# Reshaping a Minibinder for an Archaeal CoA-Binding Domain Protein

Target, a CoA-binding domain-containing protein from Archaea: MQTLKDLPQETAIEHCIEMKNIALIGISPLPESASYQDLKGMLERGYTIHLVNPSLSKRGIKILGLNVYSSMVEIEDVVEVVNLHVATEDVGKWMDDLSERMERHGDIGAIWFEPNIDPAQYLEDAYDFGWMVITEVCILSEIKKADAGHNNAEIRP

Binder, the 85-residue starting minibinder: MSEKEIQKKIKDAFEELEEAQKKFESGELTSSETRDVVVAVFLELLQLLPKLPGDKSEILEVLSKMAEFIKKEAEEEEKKEKKKQ

Predicted complex (target, then binder):
Amino acid sequence: MQTLKDLPQETAIEHCIEMKNIALIGISPLPESASYQDLKGMLERGYTIHLVNPSLSKRGIKILGLNVYSSMVEIEDVVEVVNLHVATEDVGKWMDDLSERMERHGDIGAIWFEPNIDPAQYLEDAYDFGWMVITEVCILSEIKKADAGHNNAEIRP
Amino acid sequence: MSEKEIQKKIKDAFEELEEAQKKFESGELTSSETRDVVVAVFLELLQLLPKLPGDKSEILEVLSKMAEFIKKEAEEEEKKEKKKQ
């Protein structure tokens, strides 16, 4: 019985949103996309975001002034949370890239599958890497929820 | 950048679109991967367009087709999200 597999998702969320070094895989340059809006919101809240999209990286296209990497192994800075914004059909190849990053750097502690992804095929592999796993909820939405609860708790100036 | 370099970049962009289309039709690329290529090339061509002297009708026609494809993909993605809710 794996300890992380039994961890309540609310607890995993609380831990993950406190880890400020995030790799966002599947960033879109289109401002109305979910990934772009999540990026914008997380940057406004002080997160350090590393962007991954091979097609944008190949062309040197920057998003909100940030460089875009072609792979996870190219990121030299620490990555604690991986936020996947790719389609379900593409998850497998990104899990391969993440496996290689874990072998070289060993710094990832969590994987966050955005709501459009069916992660079922990859859950056991993610737990075997020692990761917390979050599914079904948007990362920015959970960060905003935590901010709202935190602000309410600080009523005593 | 010289006109010759701009024309080479445009030619390479068209070849990349053709290759992506062939790979999508063969199943080598997924729909999402193909869209990523189309969006990235679309942005590149938009950046090159003001630098090209002379007749721009061919590039504008390609850009129009790419925009239509991007719009269609966005509409299909919106429908999928609605069904999941």

The target site combines three kinds of surface. Pro29, Leu30 and Ile61 form an oily patch, Lys58 and Arg59 carry positive charge, and Glu89 and Asp90 carry negative charge, with the basic Lys93 close by. Ser55, Leu56, Asn53 and Asn116 complete it.

The binder meets this site mostly through helix 2, helped by helix 1, the loop before helix 2, and helix 3. Its Val39 and Leu43 cover the oily patch, while Glu16 and Glu44 pair with the basic residues.

Structures and binding effects here are all computed; they may be plausible, but none has been measured. Each mutant is built from the reference, meaning the best design so far, and replaces it only if predicted to bind better.

## 1. Ser32Ala, Asp36Gln, Val39Lys and Glu44Arg

All four mutations lie in the binder's helix 2. In the reference, Ser32 lightly touches the target's Ala87, Glu89 and Asp90, and Asp36 grazes Asn53 and Ser55. Val39 rests on Pro29 and Leu30, and Glu44 forms a salt bridge with Arg59.

Compared with the reference, the four mutations together produce much looser predicted binding, so the reference stays. The model finds no reliable placement for the mutant, leaving no new contacts to read. One likely factor is Glu44Arg, which swaps an attractive charge near Arg59 for a repulsive one.

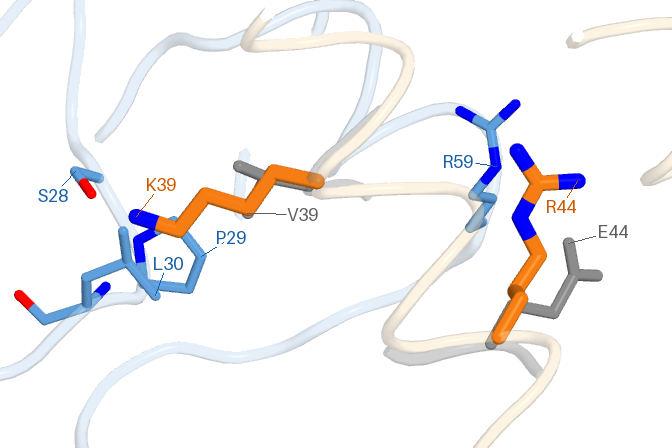
Val39Lys and Glu44Arg near target residues Pro29, Leu30 and Arg59, with the mutant laid onto the earlier design's pose; old side chains are gray, new ones orange and target residues blue. Each close-up shows one of several predicted models, with close polar atoms joined by dashes; the text follows the consensus of the predictions, so the two can differ.

## 2. Glu33Trp, Asp36His, Val41Glu and Lys84Asn

Glu33, in helix 2, forms a salt bridge with the target's Lys93 and lies against Asp90, despite their like charges. Asp36 grazes Asn53 and Ser55, and Val41 lightly meets Arg59. On helix 3, Lys84's side chain hydrogen-bonds to the backbone of Asn116.

Predicted effect on affinity of the four mutations: strongly detrimental. The reference is kept. Again the mutant has no dependable pose. Tryptophan carries no charge, so it cannot replace the salt bridge to Lys93, which probably contributes to the loss.

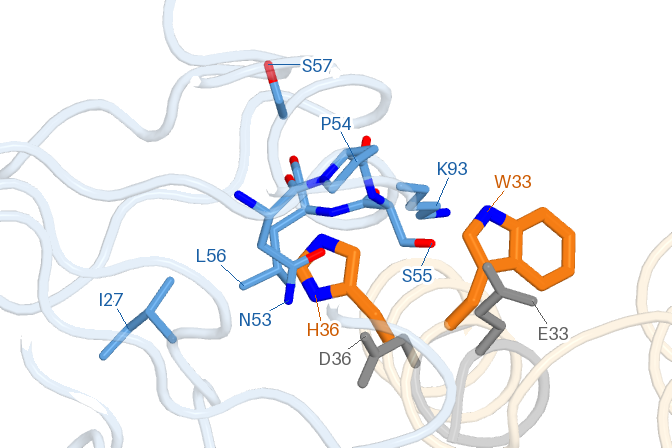
Glu33Trp and Asp36His near target residues Asn53, Ser55 and Lys93, with the mutant laid onto the earlier design's pose.

## 3. Thr30His and Val41Glu

Thr30 sits in the loop leading into helix 2, where it lies against the target's Glu89 and hydrogen-bonds to Asp90. Val41 makes only slight contact with Arg59.

The double mutant's grip on the target is predicted to be far looser than before, and the reference does not change. No trustworthy pose remains to show why. Histidine is much larger than threonine and may not fit the same space, but Val41Glu could share the blame.

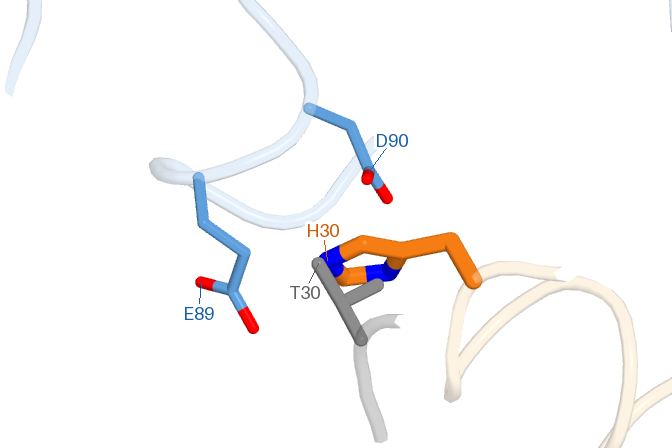
Thr30His near target residues Glu89 and Asp90.

## 4. Glu33Asp and Ile70Val

Glu33 again starts with its salt bridge to the target's Lys93 and its contact with Asp90. Ile70, on helix 3, lightly touches Leu30.

The interface with these two mutations is predicted to be less stable, so the mutant is set aside. Asp33 still sits near the like-charged Asp90 but loses the bridge to Lys93, perhaps because its side chain is shorter. Val70 keeps its light touch. The whole pose also shifts: Val39 loses Leu30 and Ala40 loses Ser55, while the binder's Ala74 and Glu77 gain contacts with the target's Glu32, and Glu77 also reaches Ser33.

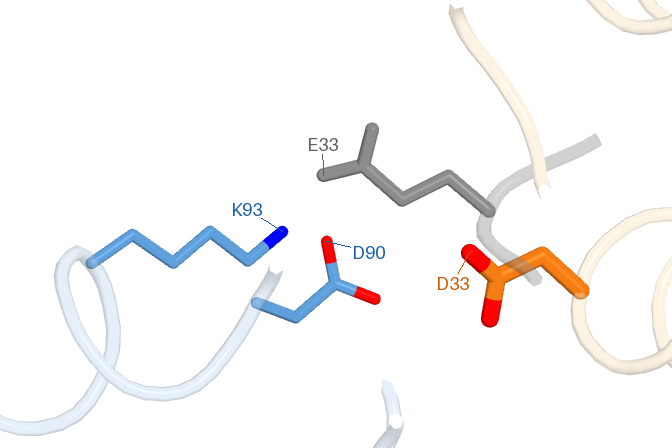
Glu33Asp near target residues Asp90 and Lys93.

## 5. Ser32His and Asp36Leu

Both residues are in helix 2 and make only light contacts: Ser32 with the target's Ala87, Glu89 and Asp90, and Asp36 with Asn53 and Ser55.

With both mutations in place, predicted binding falls sharply, and the reference stands. The model cannot settle the mutant on the site. Histidine's extra bulk at position 32 is a possible cause, though the two changes cannot be separated.

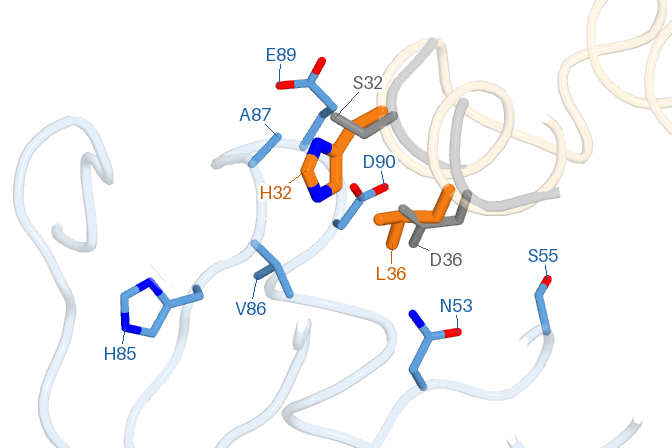
Ser32His and Asp36Leu near target residues Asn53, Ser55, Glu89 and Asp90.

## 6. Thr30Ser and Ala40Ser

Thr30 lies against the target's Glu89 and hydrogen-bonds to Asp90. Ala40, in helix 2, rests on Ser55 and Arg59.

Compared with the reference, this pair of mutations produces tighter predicted binding, and the mutant becomes the new reference. Ser30 keeps both of Thr30's contacts. Ser40 keeps those of Ala40 and adds a hydrogen bond to Arg59, which its polar hydroxyl makes possible. That bond may help, but the pair was tested only together.

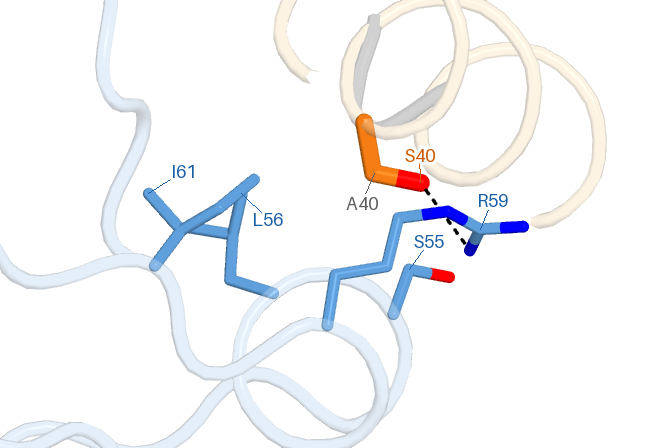
Ala40Ser near target residues Ser55, Leu56, Arg59 and Ile61.

## 7. Glu16Asp and Ser40Ala

Glu16, on helix 1, forms salt bridges with the target's Lys58 and Arg59 and lies against Lys58. Ser40 is the residue just introduced, with its hydrogen bond to Arg59; this mutation returns it to alanine.

Predicted effect on affinity of the pair: beneficial. Both mutations are carried forward, along with Ser30. Asp16 keeps both salt bridges, as its negative charge allows. Ala40 gives up Arg59 and now rests on Ser55 and Leu56, so the serine's hydrogen bond does not seem essential.

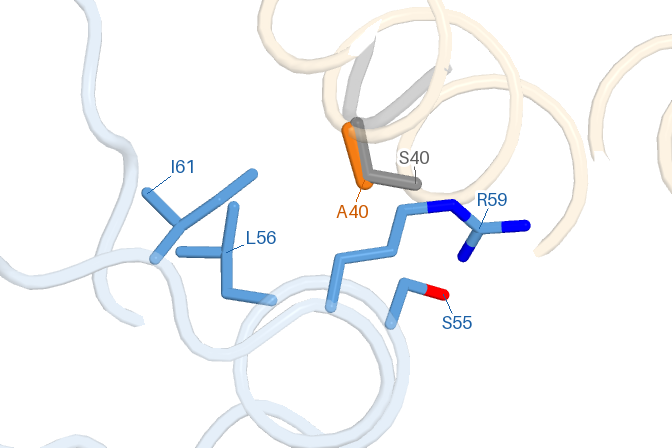
Ser40Ala near target residues Ser55, Leu56, Arg59 and Ile61.

## 8. Ile70Met and Lys84Met

Both mutations fall on helix 3. Ile70 brushes the target's Leu30, and Lys84's side chain hydrogen-bonds to the backbone of Pro115 and Asn116.

The double mutant's grip is predicted to be about as tight as before, so the reference is retained. Met70 has no lasting contact, and Met84 only grazes Asn116 and Asp118. Elsewhere, Val41 settles against Arg59. Methionine has no charged group to replace lysine's bonds, yet their loss appears to cost little here.

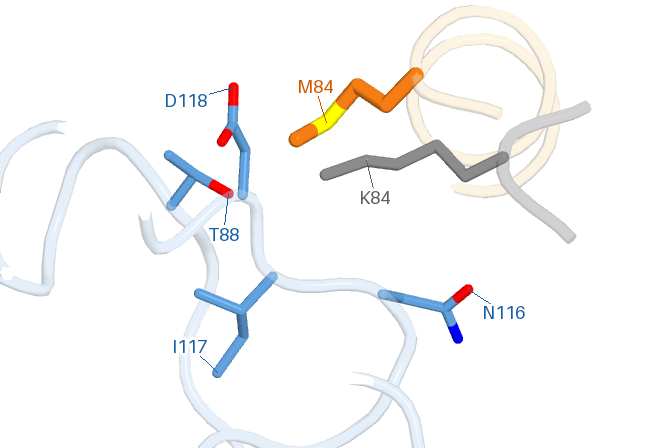
Lys84Met near target residues Asn116 and Asp118, with the old binder laid onto the new pose.

## 9. Asp16Val and Ile70Leu

Asp16 holds salt bridges to the target's Lys58 and Arg59. Ile70 has only its slight contact with Leu30.

The interface with these mutations is predicted to be far less stable, and the reference remains. The mutant has no reliable pose. Valine is uncharged and cannot pair with the two basic residues, which is the likelier source of trouble.

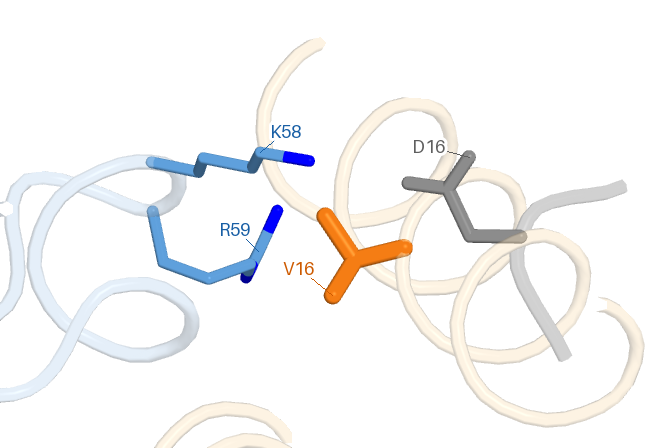
Asp16Val near target residues Lys58 and Arg59.

## 10. Asp16Gln and Glu81Tyr

Asp16 starts with the same two salt bridges. Glu81, on helix 3, lightly touches the target's Asn116.

With both mutations in place, predicted binding falls, and neither is kept. Gln16 manages only a hydrogen bond to Arg59. Tyr81 gains a good deal: it lies against Ala34, Glu114, Pro115 and Asn116 and hydrogen-bonds to Glu114. Ala40 also gains contact with Arg59, while Glu44 loses its packing there. The lost charge pairing at position 16 may outweigh these gains.

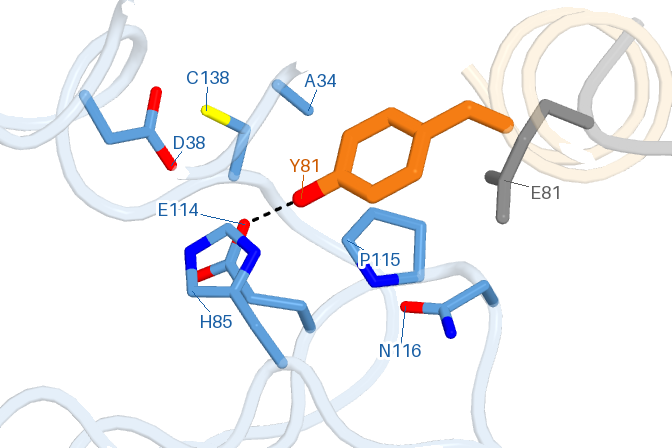
Glu81Tyr near target residues Ala34, Glu114, Pro115 and Asn116.

## 11. Glu81Ser and Lys84Phe

These helix 3 residues meet one edge of the site. Glu81 grazes the target's Asn116, and Lys84 hydrogen-bonds to the backbone of Pro115 and Asn116.

Compared with the reference, the two mutations produce roughly equivalent predicted binding, so the reference is unchanged. Neither Ser81 nor Phe84 keeps a steady contact with the target. This suggests that the original contacts at this edge contribute little.

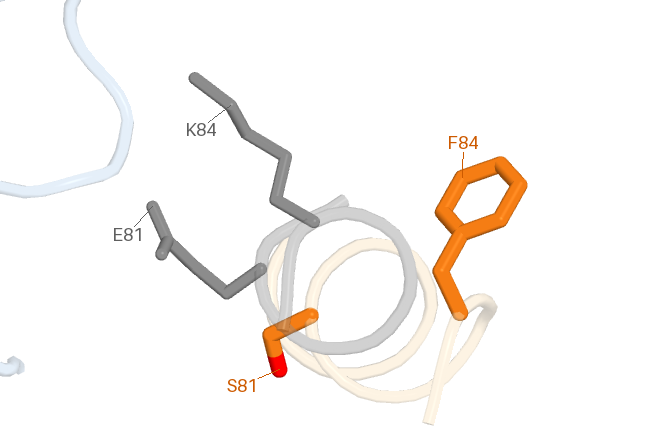
Lys84Phe and Glu81Ser, with the old binder laid onto the new pose and no target residue close enough to be drawn.

## 12. Glu33Lys and Val41Ile

Glu33 forms its salt bridge with the target's Lys93 and lies against both Lys93 and Asp90. Val41 lightly touches Arg59.

Predicted effect on affinity of the pair: strongly detrimental. The reference holds. Ile41 does gain packing on Arg59, but Lys33 now sits near Lys93 with the same positive charge. Repulsion where there was attraction probably explains much of the loss.

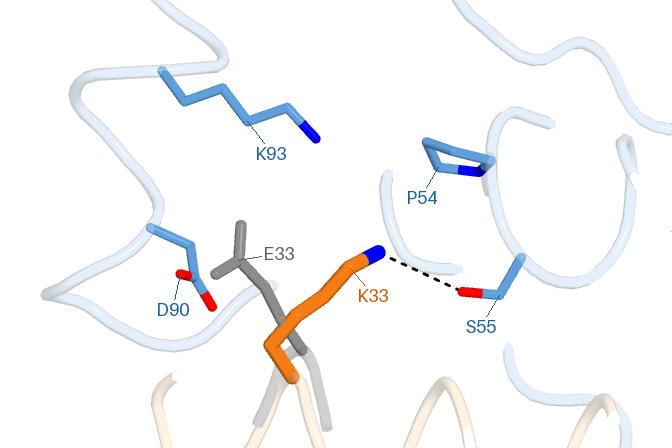
Glu33Lys near target residues Ser55, Asp90 and Lys93.

## 13. Ile70Leu and Glu81Leu

Ile70 and Glu81 touch the target only lightly, at Leu30 and Asn116 respectively.

The double mutant's grip is predicted to be neither clearly tighter nor clearly looser, so nothing is carried forward. Both new leucines lack steady target contacts, while Val41 gains packing on Arg59. Since Ile70Leu is tolerated here, Asp16Val looks the more probable culprit in the earlier mutant that joined the two.

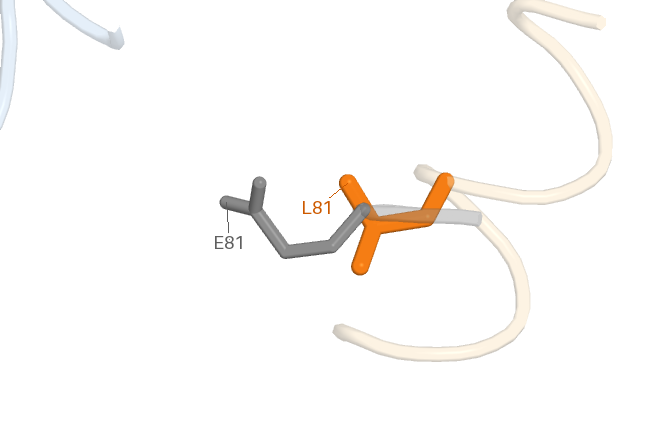
Glu81Leu, with the old binder laid onto the new pose and no target residue close enough to be drawn.

## 14. Val37Phe and Leu43Phe

Both mutations put a large aromatic ring into helix 2. Val37 lightly touches the target's Ser55, and Leu43 covers Pro29 and Ile61.

The interface with both phenylalanines is predicted to be less stable, and the reference stays. Yet Phe37 and Phe43 keep the old contacts, and the backbone of Ser32 even gains a hydrogen bond to Glu89. The contacts do not explain the loss.

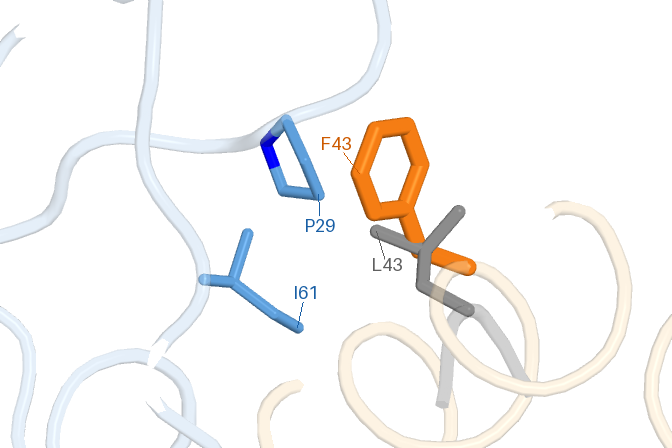
Leu43Phe near target residues Pro29 and Ile61.

## 15. Ser30Thr, Ser31Ala, Ser32Gly and Leu43Val

Ser30 lies against the target's Glu89 and hydrogen-bonds to Asp90. Ser31 touches Glu89 lightly, and Ser32 does the same with Ala87, Glu89 and Asp90. Leu43 covers Pro29 and Ile61.

With all four mutations in place, predicted binding rises, and the mutant becomes the reference. Thr30, the starting residue restored, keeps its hydrogen bond and now packs on Asp90 as well. Ala31 still touches Glu89, Gly32 loses only Ala87, and Val43 still covers the oily pair. Glu33 gives up its packing on Asp90. No single mutation can claim the gain.

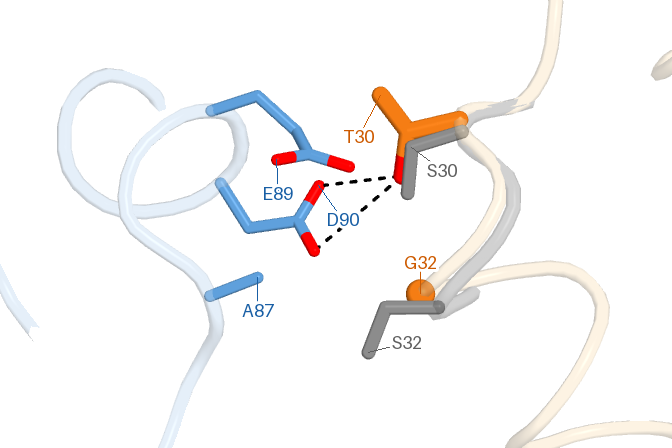
Ser30Thr and Ser32Gly near target residues Ala87, Glu89 and Asp90.

## 16. Ala13Tyr and Glu33Gln

Ala13, on helix 1, brushes the target's Arg59. Glu33 keeps its salt bridge to Lys93, with Asp90 nearby.

Compared with the reference, this pair produces looser predicted binding and is dropped. Tyr13 packs on Arg59, but Gln33 makes only slight contacts with Ser55, Asp90 and Lys93; being neutral, it cannot form the salt bridge. Asp16 also loses its bridge to Lys58 and its packing on Arg59, and Ala40 loses Leu56. New contacts from Glu44 to Ile61 and from Lys84 to Pro115 do not make up the difference.

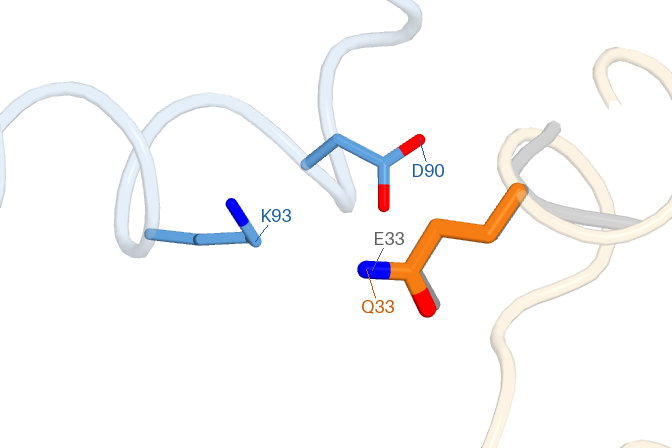
Glu33Gln near target residues Asp90 and Lys93.

## 17. Val39Glu and Lys84Arg

Val39 covers the target's Pro29 and Leu30 from helix 2. Lys84 lightly touches Asn116 from helix 3.

Predicted effect on affinity of the pair: little or none. The reference is not replaced. Glu39 still packs on Pro29 and Leu30 and adds a hydrogen bond to Ser28. Arg84 packs on Asn116 and hydrogen-bonds to the backbone of Pro115, while Asp16 loses its packing on Arg59. Glutamate's polar end may find a partner in Ser28 without giving up the oily contacts.

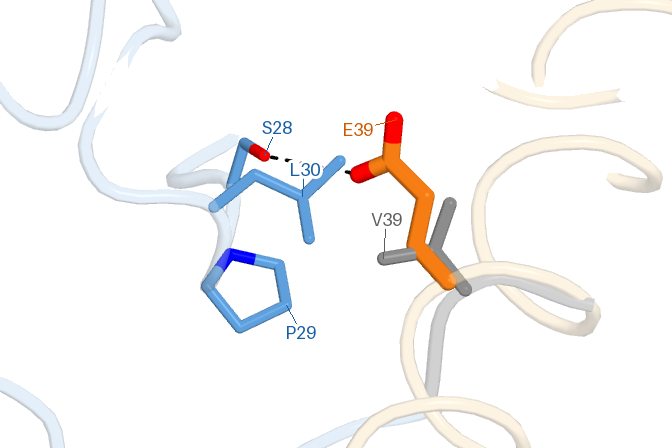
Val39Glu near target residues Ser28, Pro29 and Leu30.

## The final design

The best design is the reference set by the Ser30Thr, Ser31Ala, Ser32Gly and Leu43Val mutant. It differs from the start by Glu16Asp, Ser31Ala, Ser32Gly and Leu43Val, and its predicted binding is much better.

Final binder: MSEKEIQKKIKDAFEDLEEAQKKFESGELTAGETRDVVVAVFVELLQLLPKLPGDKSEILEVLSKMAEFIKKEAEEEEKKEKKKQ

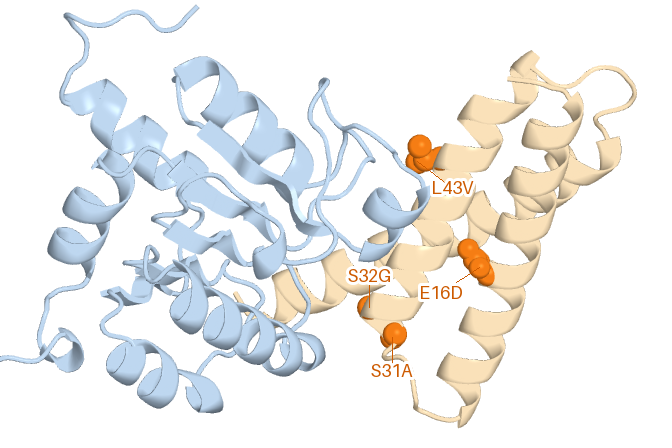
The whole final complex, with the target in pale blue, the binder in pale orange and the side chains that differ from the start as orange spheres.

## What this target wants from a binder

The predictions favor acidic side chains facing the target's basic residues. At position 16, aspartate and glutamate both pair with Lys58 and Arg59; glutamine and valine appear only in weaker mutants. Glutamate at 44 serves Arg59, though its one replacement, arginine, came with three other changes.

Position 33 favors glutamate, which reaches Lys93. Aspartate, glutamine, lysine and tryptophan all appear in weaker mutants, each with other mutations alongside.

At position 30, a small hydroxyl side chain suits Glu89 and Asp90: threonine and serine both work, while histidine appears only in a failed pair. Small residues also fit at 31, 32 and 40. At 43, leucine or valine covers Pro29 and Ile61, and phenylalanine is doubtful. Position 39 accepts valine and, it seems, glutamate; lysine was tried only within a failed group.

Asp36 and Val41 are best left alone for now. Their contacts are slight, but every mutant that changed them is predicted to bind much worse, always with other mutations present.

Helix 3 is more forgiving. Several replacements at 70, 81 and 84 leave predicted binding about level, so it offers little to gain so far. Above all, avoid removing or reversing the negative charges at 16 and 33, and be wary of bulk at 30 and 32.